Engineer: The binder covers a largely hydrophobic surface of the bacterial transcription termination/antitermination protein NusG, where strands and loops lie beside a helix.

The target sequence is: MGEYKFYVVQTLVGSEKRVFEAIGAKIAEETASGVEPKVRQVIMPEEKVVDIRKKKNIVRPRKILPGYIIIEMILDEETFWFINGIRGVSGFLGGKTPFTVKPQEVEYLKEMVKESEKEKPRPSVQFAKNDNVRIVDGPFANFSGEIDHVDEGKGKLRVMVSIFGRSTPVELKFYQVEKT

The starting minibinder, 69 residues long, is: MTDEERLAAMRQQLEAEFLEMLGYLRKYLEHPGEYTREDNERFLAVRRDNVALLEEYLRFEAEVDRRRQ

Predicted starting complex, target first:
């Protein structure tokens, strides 16, 4: 009956941060009082992305799932009205039968958020210097090359591609290549 | 199609699209070497469609509520 589950809350696009902060404040208030809060965790699926242009390095937030906030809570009349009463909340995904997310799926989202905030390297997908790859996305799609450098911290590869007899460095993300 | 039937269909589609997006994100994190350019294009398309549908759903739900007054 009083079981914590992960619910998906729909918000107006652009209101996610306000909703996230309102829920976080409620959790902090109850935790400080020593009572186990019925709303226990709030997750805003957003990553911070370094916009590396030739002359600018700007950190920008990018929403992974615009219009959605994930909340770990016990669903009852009190918590339902609390959530729905927050300005910017439109309701629960699933309406009268609220949709729930499996804990494993939530852990993936949390990992993405945590990784982007710290820019901490993830274990790479077994890409290494001198690996042969084919480019599958971007302006150099269908070209082949050799990995020159792996930046695991930023999830990027420097691939040396032979174009008109010249070896040209191309910066790519892991999903833009495949091993040959 | 009645208003209620349309709303229910939109909710079902929003749920299906949300699950599809989670599936792509899971693949990216667990199996990044198998995550293709086509996967990323599909993820971005579903995300774009989901945002549009969510906005449409909220507008229509409000309209239906107003008409019930």
């Amino acid at each position: 009956m009083g079981e914590y589950k992960f619910y998906v809350v729909q918000t107006l696009v652009g209101s996610e941060k306000r909703v996230f902060e309102a829920i976080g404040a409620k959790i902090a208030e109850e935790t400080a009082s020593g009572v186990e809060p019925k709303v226990r965790q709030v997750i805003m699926p957003e990553e911070k992305v370094v916009d590396i242009r030739k002359k600018k390095n700007i950190v920008r937030p990018r929403k992974i799932l615009p219009g959605y906030i994930i909340i770990e809570m016990i669903l009852d009349e009190e918590t339902f009205w609390f959530i729905n009463g927050i300005r910017g909340v439109s309701g629960f995904l699933g309406g009268k039968t609220p949709f729930t997310v499996k804990p494993q799926e939530v852990e993936y989202l949390k990992e993405m958020v945590k990784e982007s905030e710290k820019e901490k390297p993830r274990p790479s997908v077994q890409f290494a210097k001198n690996d042969n790859v084919r480019i599958v996305d971007g302006p150099f799609a269908n070209f082949s090359g050799e990995i020159d450098h792996v930046d695991e911290g930023k999830g990027k590869l420097r691939v040396m591609v032979s174009i008109f007899g010249r070896s040209t460095p191309v910066e790519l993300k892991f999903y833009q290549v495949e091993k040959t | 199609m009645t208003d209620e039937e349309r709303l229910a269909a939109m909710r079902q589609q929003l749920e299906a699209e949300f699950l599809e997006m989670l599936g792509y994100l899971r693949k990216y994190l667990e199996h990044p070497g198998e995550y293709t350019r086509e996967d990323n294009e599909r993820f971005l398309a579903v995300r774009r469609d989901n945002v549009a549908l969510l906005e449409e759903y909220l507008r229509f739900e409000a309209e239906v509520d107003r008409r019930r007054q």

How do they meet?

Analyst: All structures and binding effects here are computed, not measured. On the binder's first helix, Phe18 nestles among target Val8, Leu65, Tyr68, Leu93 and Phe99, while Leu29 and Glu30 reach target Tyr108. The second helix lies across target Gln10, Pro66, Tyr68 and Ser90.

Engineer: Does combining F18G, E30H and T36L hurt or help binding?

Analyst: It hurts badly in the prediction, and no reliable pose emerges. Losing the Phe18 ring plausibly empties the hydrophobic patch, though binder Glu30 also has hydrogen bonds to lose, to target Gln104 and Tyr108. Thr36, in the binder's loop, has no steady contact. The start remains the running best.

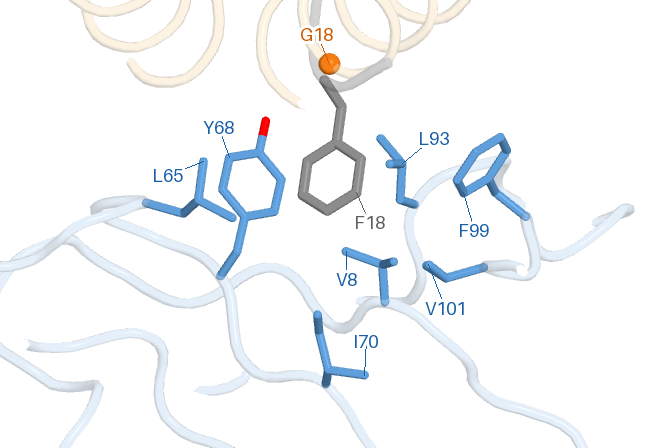
F18G is overlaid on the earlier pose near target Leu65, Tyr68, Leu93 and Phe99, with the old side chain gray, the new residue orange and the target's residues blue. The close-ups each come from a single predicted structure, whose polar contacts are dashed; the text goes by what most predictions agree on, which may be fewer bonds.

Engineer: What happens to binding in the Q13R, L29H, D65E variant?

Analyst: Predicted binding goes up, making this the running best. Binder His29 keeps leucine's contacts with target Tyr108 and Met112 and adds a hydrogen bond to the Tyr108 backbone. The other mutated positions make no lasting contact, so histidine is the likeliest contributor, though it is not isolated.

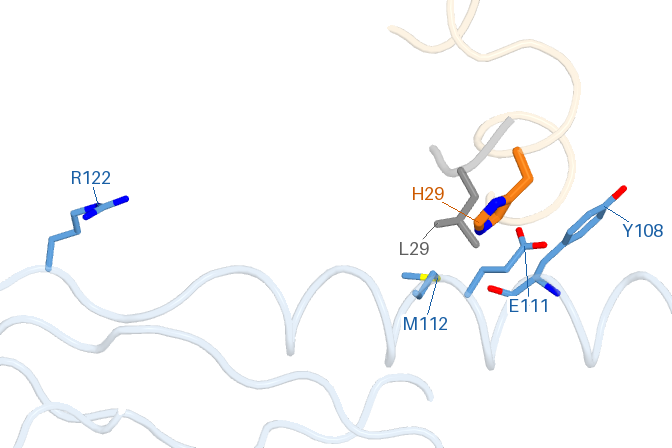
L29H is shown with target Tyr108, Glu111 and Met112.

Engineer: How do L19R and R37P affect the thermodynamic favourability of binding?

Analyst: It is computed to rise, and both mutations carry forward. Binder Arg19 rests against target Phe99 as leucine does, and position 37 has no steady contact either way. The pose shifts and binder Leu58 leaves target Ser90, but the contacts do not explain the gain.

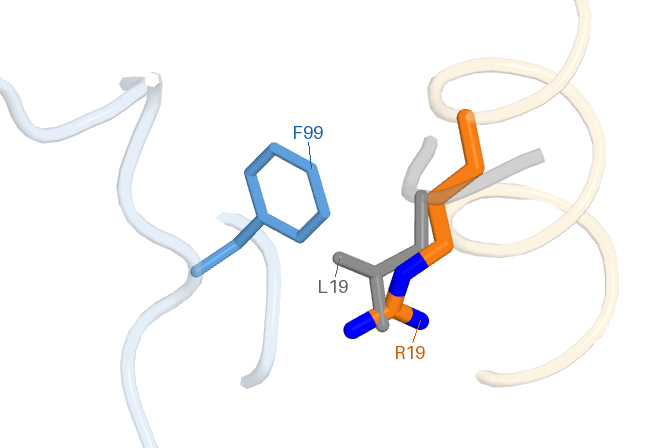
L19R is shown beside target Phe99.

Engineer: Is it true that E15M, R19P and R47L would leave binding unaffected?

Analyst: No, predicted binding drops sharply. Binder Leu47 still touches target Pro66 but loses arginine's hydrogen bond to the Ile64 backbone. Binder Pro19 stays against target Phe99, yet proline may distort the first helix. Binder position 15 trades target Phe99 for Leu93 and Gly94. None is kept.

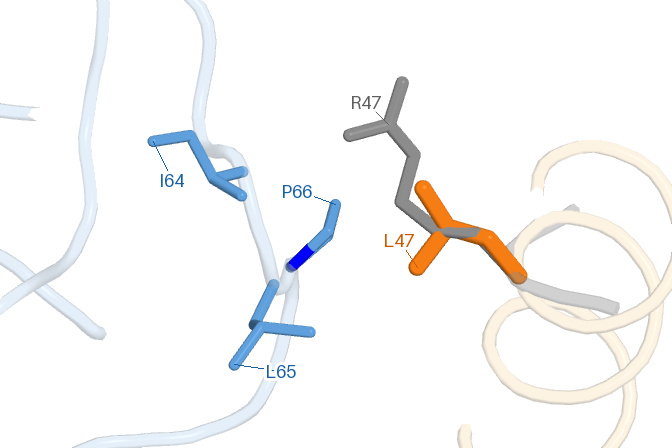
R47L is shown near target Ile64, Leu65 and Pro66, with the old binder overlaid on the new pose.

Engineer: Say whether E30N, L54F and E55R hurt or help.

Analyst: They are predicted to hurt greatly, so the running best stands. Binder Asn30 loses glutamate's hydrogen bond to target Tyr108. Binder Phe54 keeps target Gln10 but exchanges Gly67 for Ser90, its bulk perhaps driving the shift in pose. Binder position 55 loses a faint contact with target Val13.

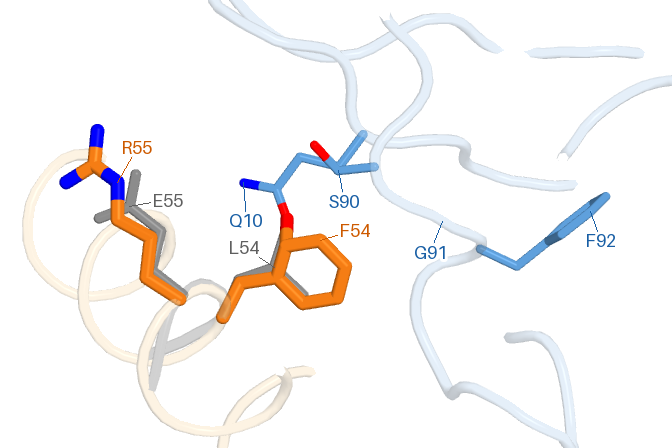
L54F and E55R are shown near target Gln10 and Ser90, with the old binder overlaid on the new pose.

Engineer: What happens to binding with H29V, E41Y and R47W?

Analyst: It is expected to fall steeply, and the variant is dropped. Binder Val29 loses target Tyr108 and cannot supply histidine's hydrogen bond. In a shifted pose, binder Trp47 bonds to the target backbone at Pro66 instead of Ile64, and binder Phe18 parts from target Phe99. Binder position 41 stays unengaged.

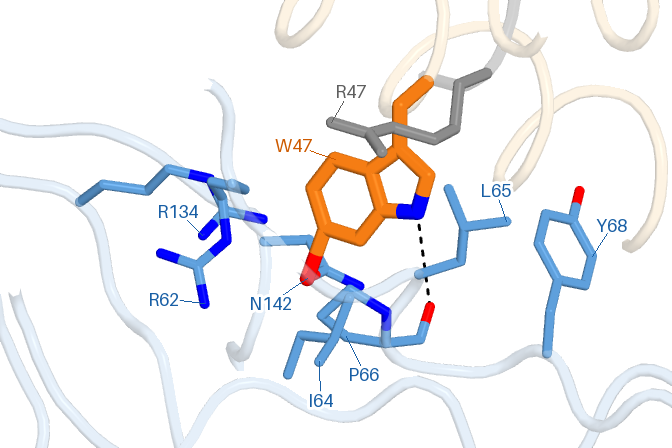
R47W is shown with target Ile64, Pro66 and Tyr68.

Engineer: How is the favourability of binding affected by F18V, L22H and R47E?

Analyst: It goes far down in the prediction, with no dependable pose, and nothing carries forward. Valine probably underfills the space of binder Phe18, while histidine brings polarity where binder Leu22 meets target Phe99 and Val101. Glutamate cannot donate arginine's hydrogen bond to the target backbone.

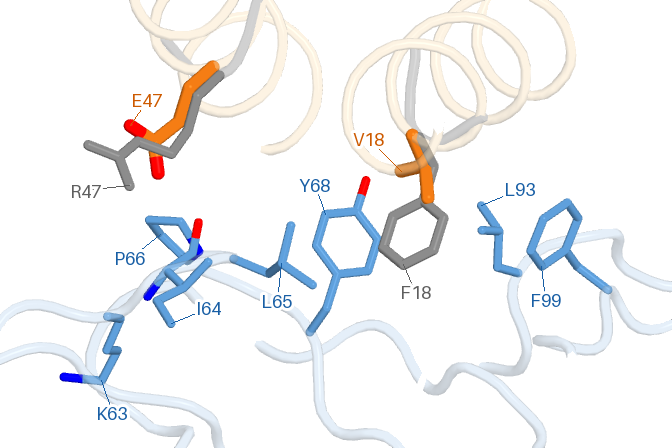
F18V and R47E are overlaid on the earlier pose near target Ile64, Pro66, Tyr68 and Phe99.

Engineer: Would R19F, H29I and L54Y leave binding unaffected?

Analyst: No, modelled binding drops heavily, and the running best holds. With no trustworthy pose, the reasons are tentative. Isoleucine cannot make histidine's bond to target Tyr108, and the new rings may fit poorly against target Phe99 and Gln10.

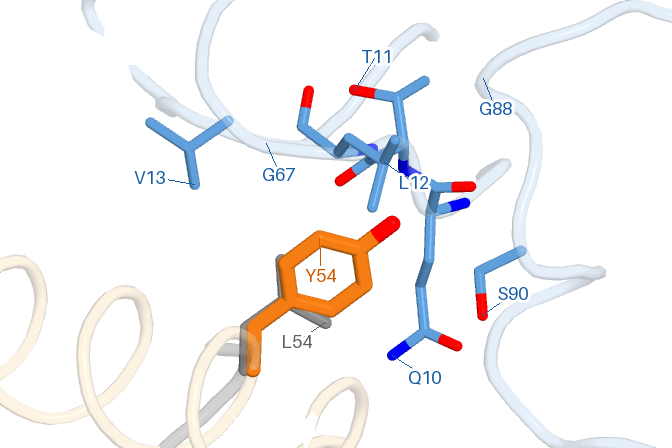
L54Y is overlaid on the earlier pose near target Gln10, Gly67 and Ser90.

Engineer: Do L22K, H29T and N50I hurt or help?

Analyst: They hurt predicted binding severely, leave the pose unresolved and are discarded. Lysine puts charge at a hydrophobic contact, isoleucine cannot keep binder Asn50's hydrogen bond to target Tyr68, and threonine may be too short to reach target Tyr108.

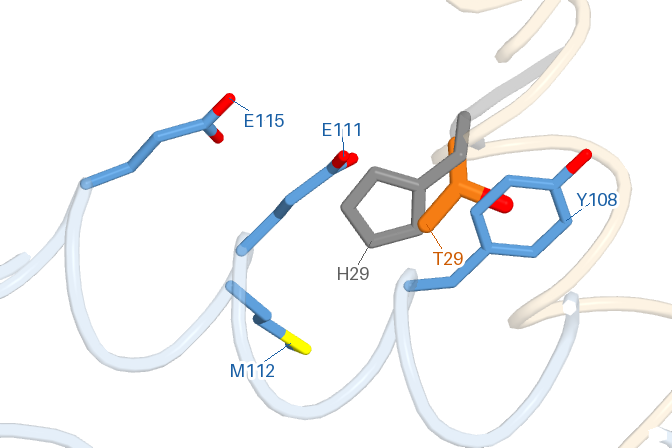
H29T is overlaid on the earlier pose near target Tyr108, Met112 and Glu115.

Engineer: What happens to binding in the L14Y, R19G variant?

Analyst: It is predicted to go far down, so neither stays. Binder Tyr14 gains a hydrogen bond to target Gln10, which leucine only grazes, but binder Gly19 loses target Phe99 and the pose moves. Glycine may also loosen the helix.

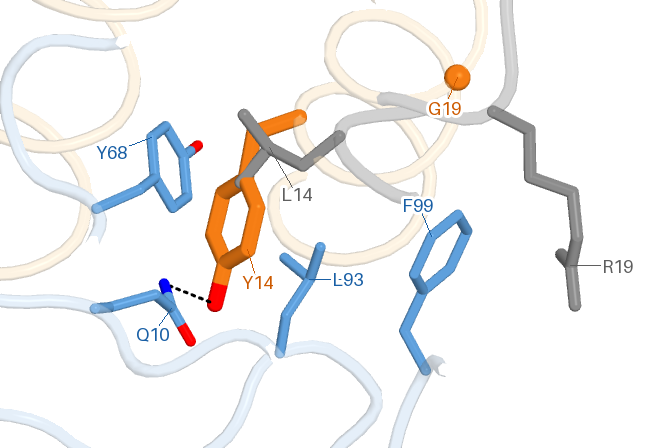
L14Y and R19G are shown with target Gln10, Tyr68, Leu93 and Phe99.

Engineer: How do L14F and L58A affect the favourability of binding?

Analyst: It is essentially unaffected in the prediction, and the running best is unchanged. Binder Phe14 settles against target Gln10, while binder Ala58 gives up most of leucine's contact with target Leu12. The effects may cancel, or both may be small.

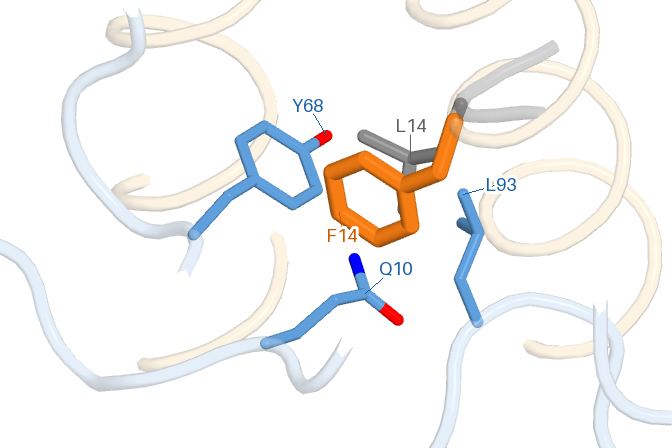
L14F is shown with target Gln10, Tyr68 and Leu93.

Engineer: Is it true that L14I, F18A and R47M would leave binding unaffected?

Analyst: No, computed binding falls sharply, with no credible pose, and the variant is set aside. Alanine cannot span the target's hydrophobic patch as binder Phe18 does, and methionine cannot supply arginine's bond to target Ile64. Binder Leu14 has little contact to lose.

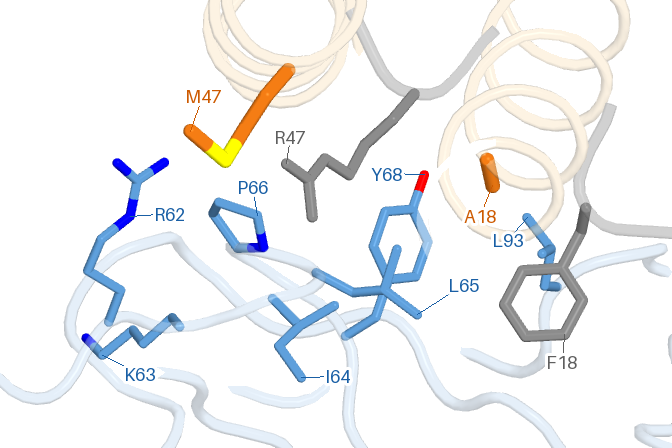
F18A and R47M are shown with target Ile64, Leu65, Pro66 and Tyr68.

Engineer: Say whether E15K, H29Q and E30D hurt or help.

Analyst: They are predicted to hurt and are not kept. Binder Lys15 retains target Phe99, but binder Gln29 and Asp30 lose their predecessors' hydrogen bonds to target Tyr108 and lie near target Arg166 in a shifted pose. A looser hold on the target helix may be the cost.

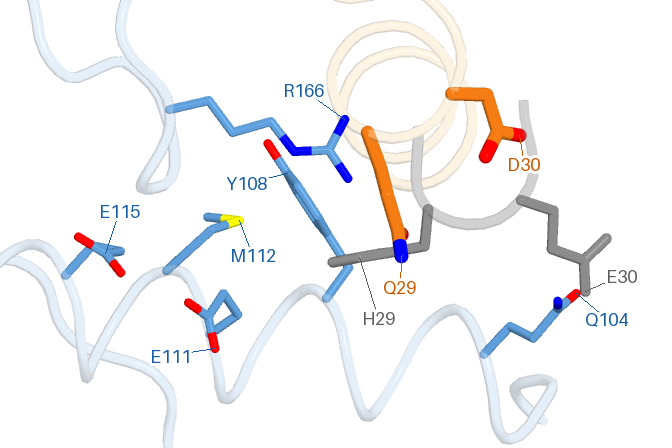
H29Q and E30D are shown with target Tyr108, Met112 and Arg166.

Engineer: What happens to binding with E30D, L54N and R68Q?

Analyst: It is expected to go up, and this becomes the running best. Where leucine rests on target Gln10 and Gly67, binder Asn54 hydrogen-bonds to target Gln10 and the backbone of Phe92 and Gly94. A small amide seems to suit this polar edge, though the pose also shifts and no mutation is isolated. Here binder Asp30 keeps the bond to target Tyr108, while binder position 68 remains unengaged.

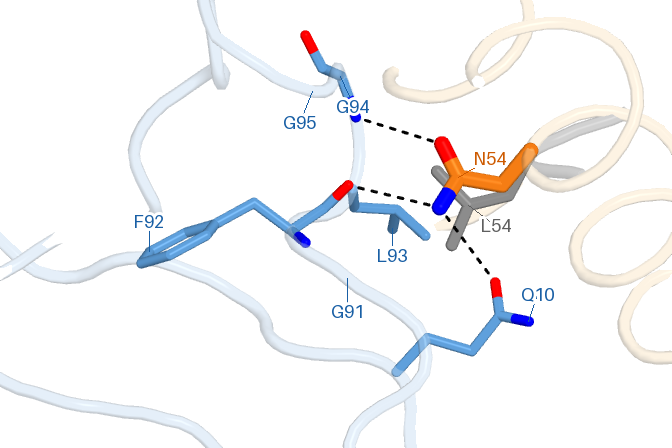
L54N is shown near target Gln10, Phe92, Leu93 and Gly94, with the old binder overlaid on the new pose.

Engineer: How is the favourability of binding affected by R47L, Y57F and E61F?

Analyst: It goes down greatly in the prediction, so none is adopted. Binder Tyr57 and Glu61 hydrogen-bond to the target backbone at Gly94 and Lys96. The phenylalanines lack their polar groups and lie against target Gln10 and Ser90 instead. As the pose shifts, binder Leu47 trades target Pro66 and Tyr68 for Leu65, and binder Arg19 loses its salt bridge to target Glu105.

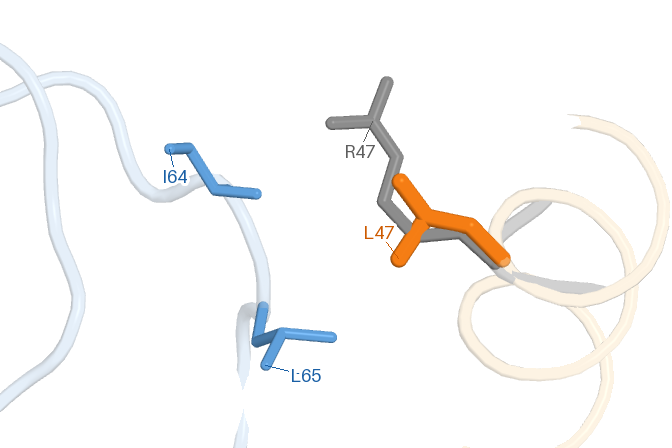
R47L is shown near target Ile64 and Leu65, with the old binder overlaid on the new pose.

Engineer: Which design is best overall?

Analyst: The one carrying Q13R, L19R, L29H, E30D, R37P, L54N, D65E and R68Q. It is predicted to bind far better than the start, with a confidently modelled interface.

Its sequence is: MTDEERLAAMRQRLEAEFREMLGYLRKYHDHPGEYTPEDNERFLAVRRDNVALNEEYLRFEAEVERRQQ

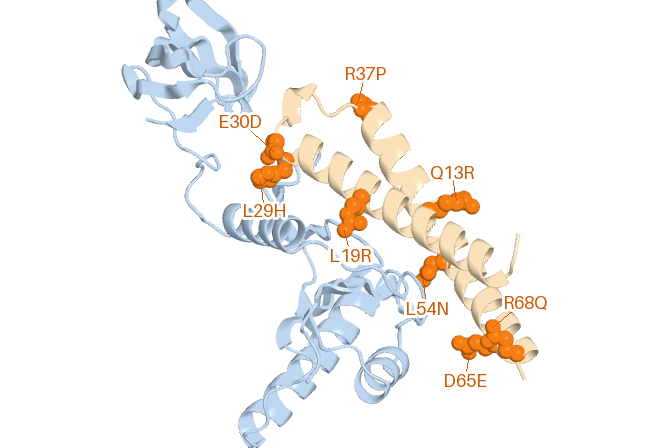
The final complex is shown with the target pale blue, the binder pale orange and the side chains that differ from the start as orange spheres.

Engineer: What does this target want from a binder?

Analyst: The mutations come in groups, so individual roles are inferred. The predictions favour a hydrophobic centre, with binder Phe18 filling the patch around target Leu65, Tyr68, Leu93 and Phe99, supported by binder Leu22 and Leu25. Along the target helix, they favour binder His29 and an acidic residue at 30 hydrogen-bonding to target Tyr108, and binder Arg19 pairing with target Glu105.

On the binder's second helix they favour polar partners: Arg47 against target Pro66, Asn50 bonding to target Tyr68, and Asn54, Tyr57 and Glu61 bonding to the target backbone between Phe92 and Lys96. Binder Glu65 adds a salt bridge to target Lys96.

They disfavour variants that shrink binder Phe18, make Leu22 polar, put glycine or proline at 19, replace His29 or Arg47, place an aromatic ring at 54, or strip the hydrogen-bonding groups from 50, 57 and 61.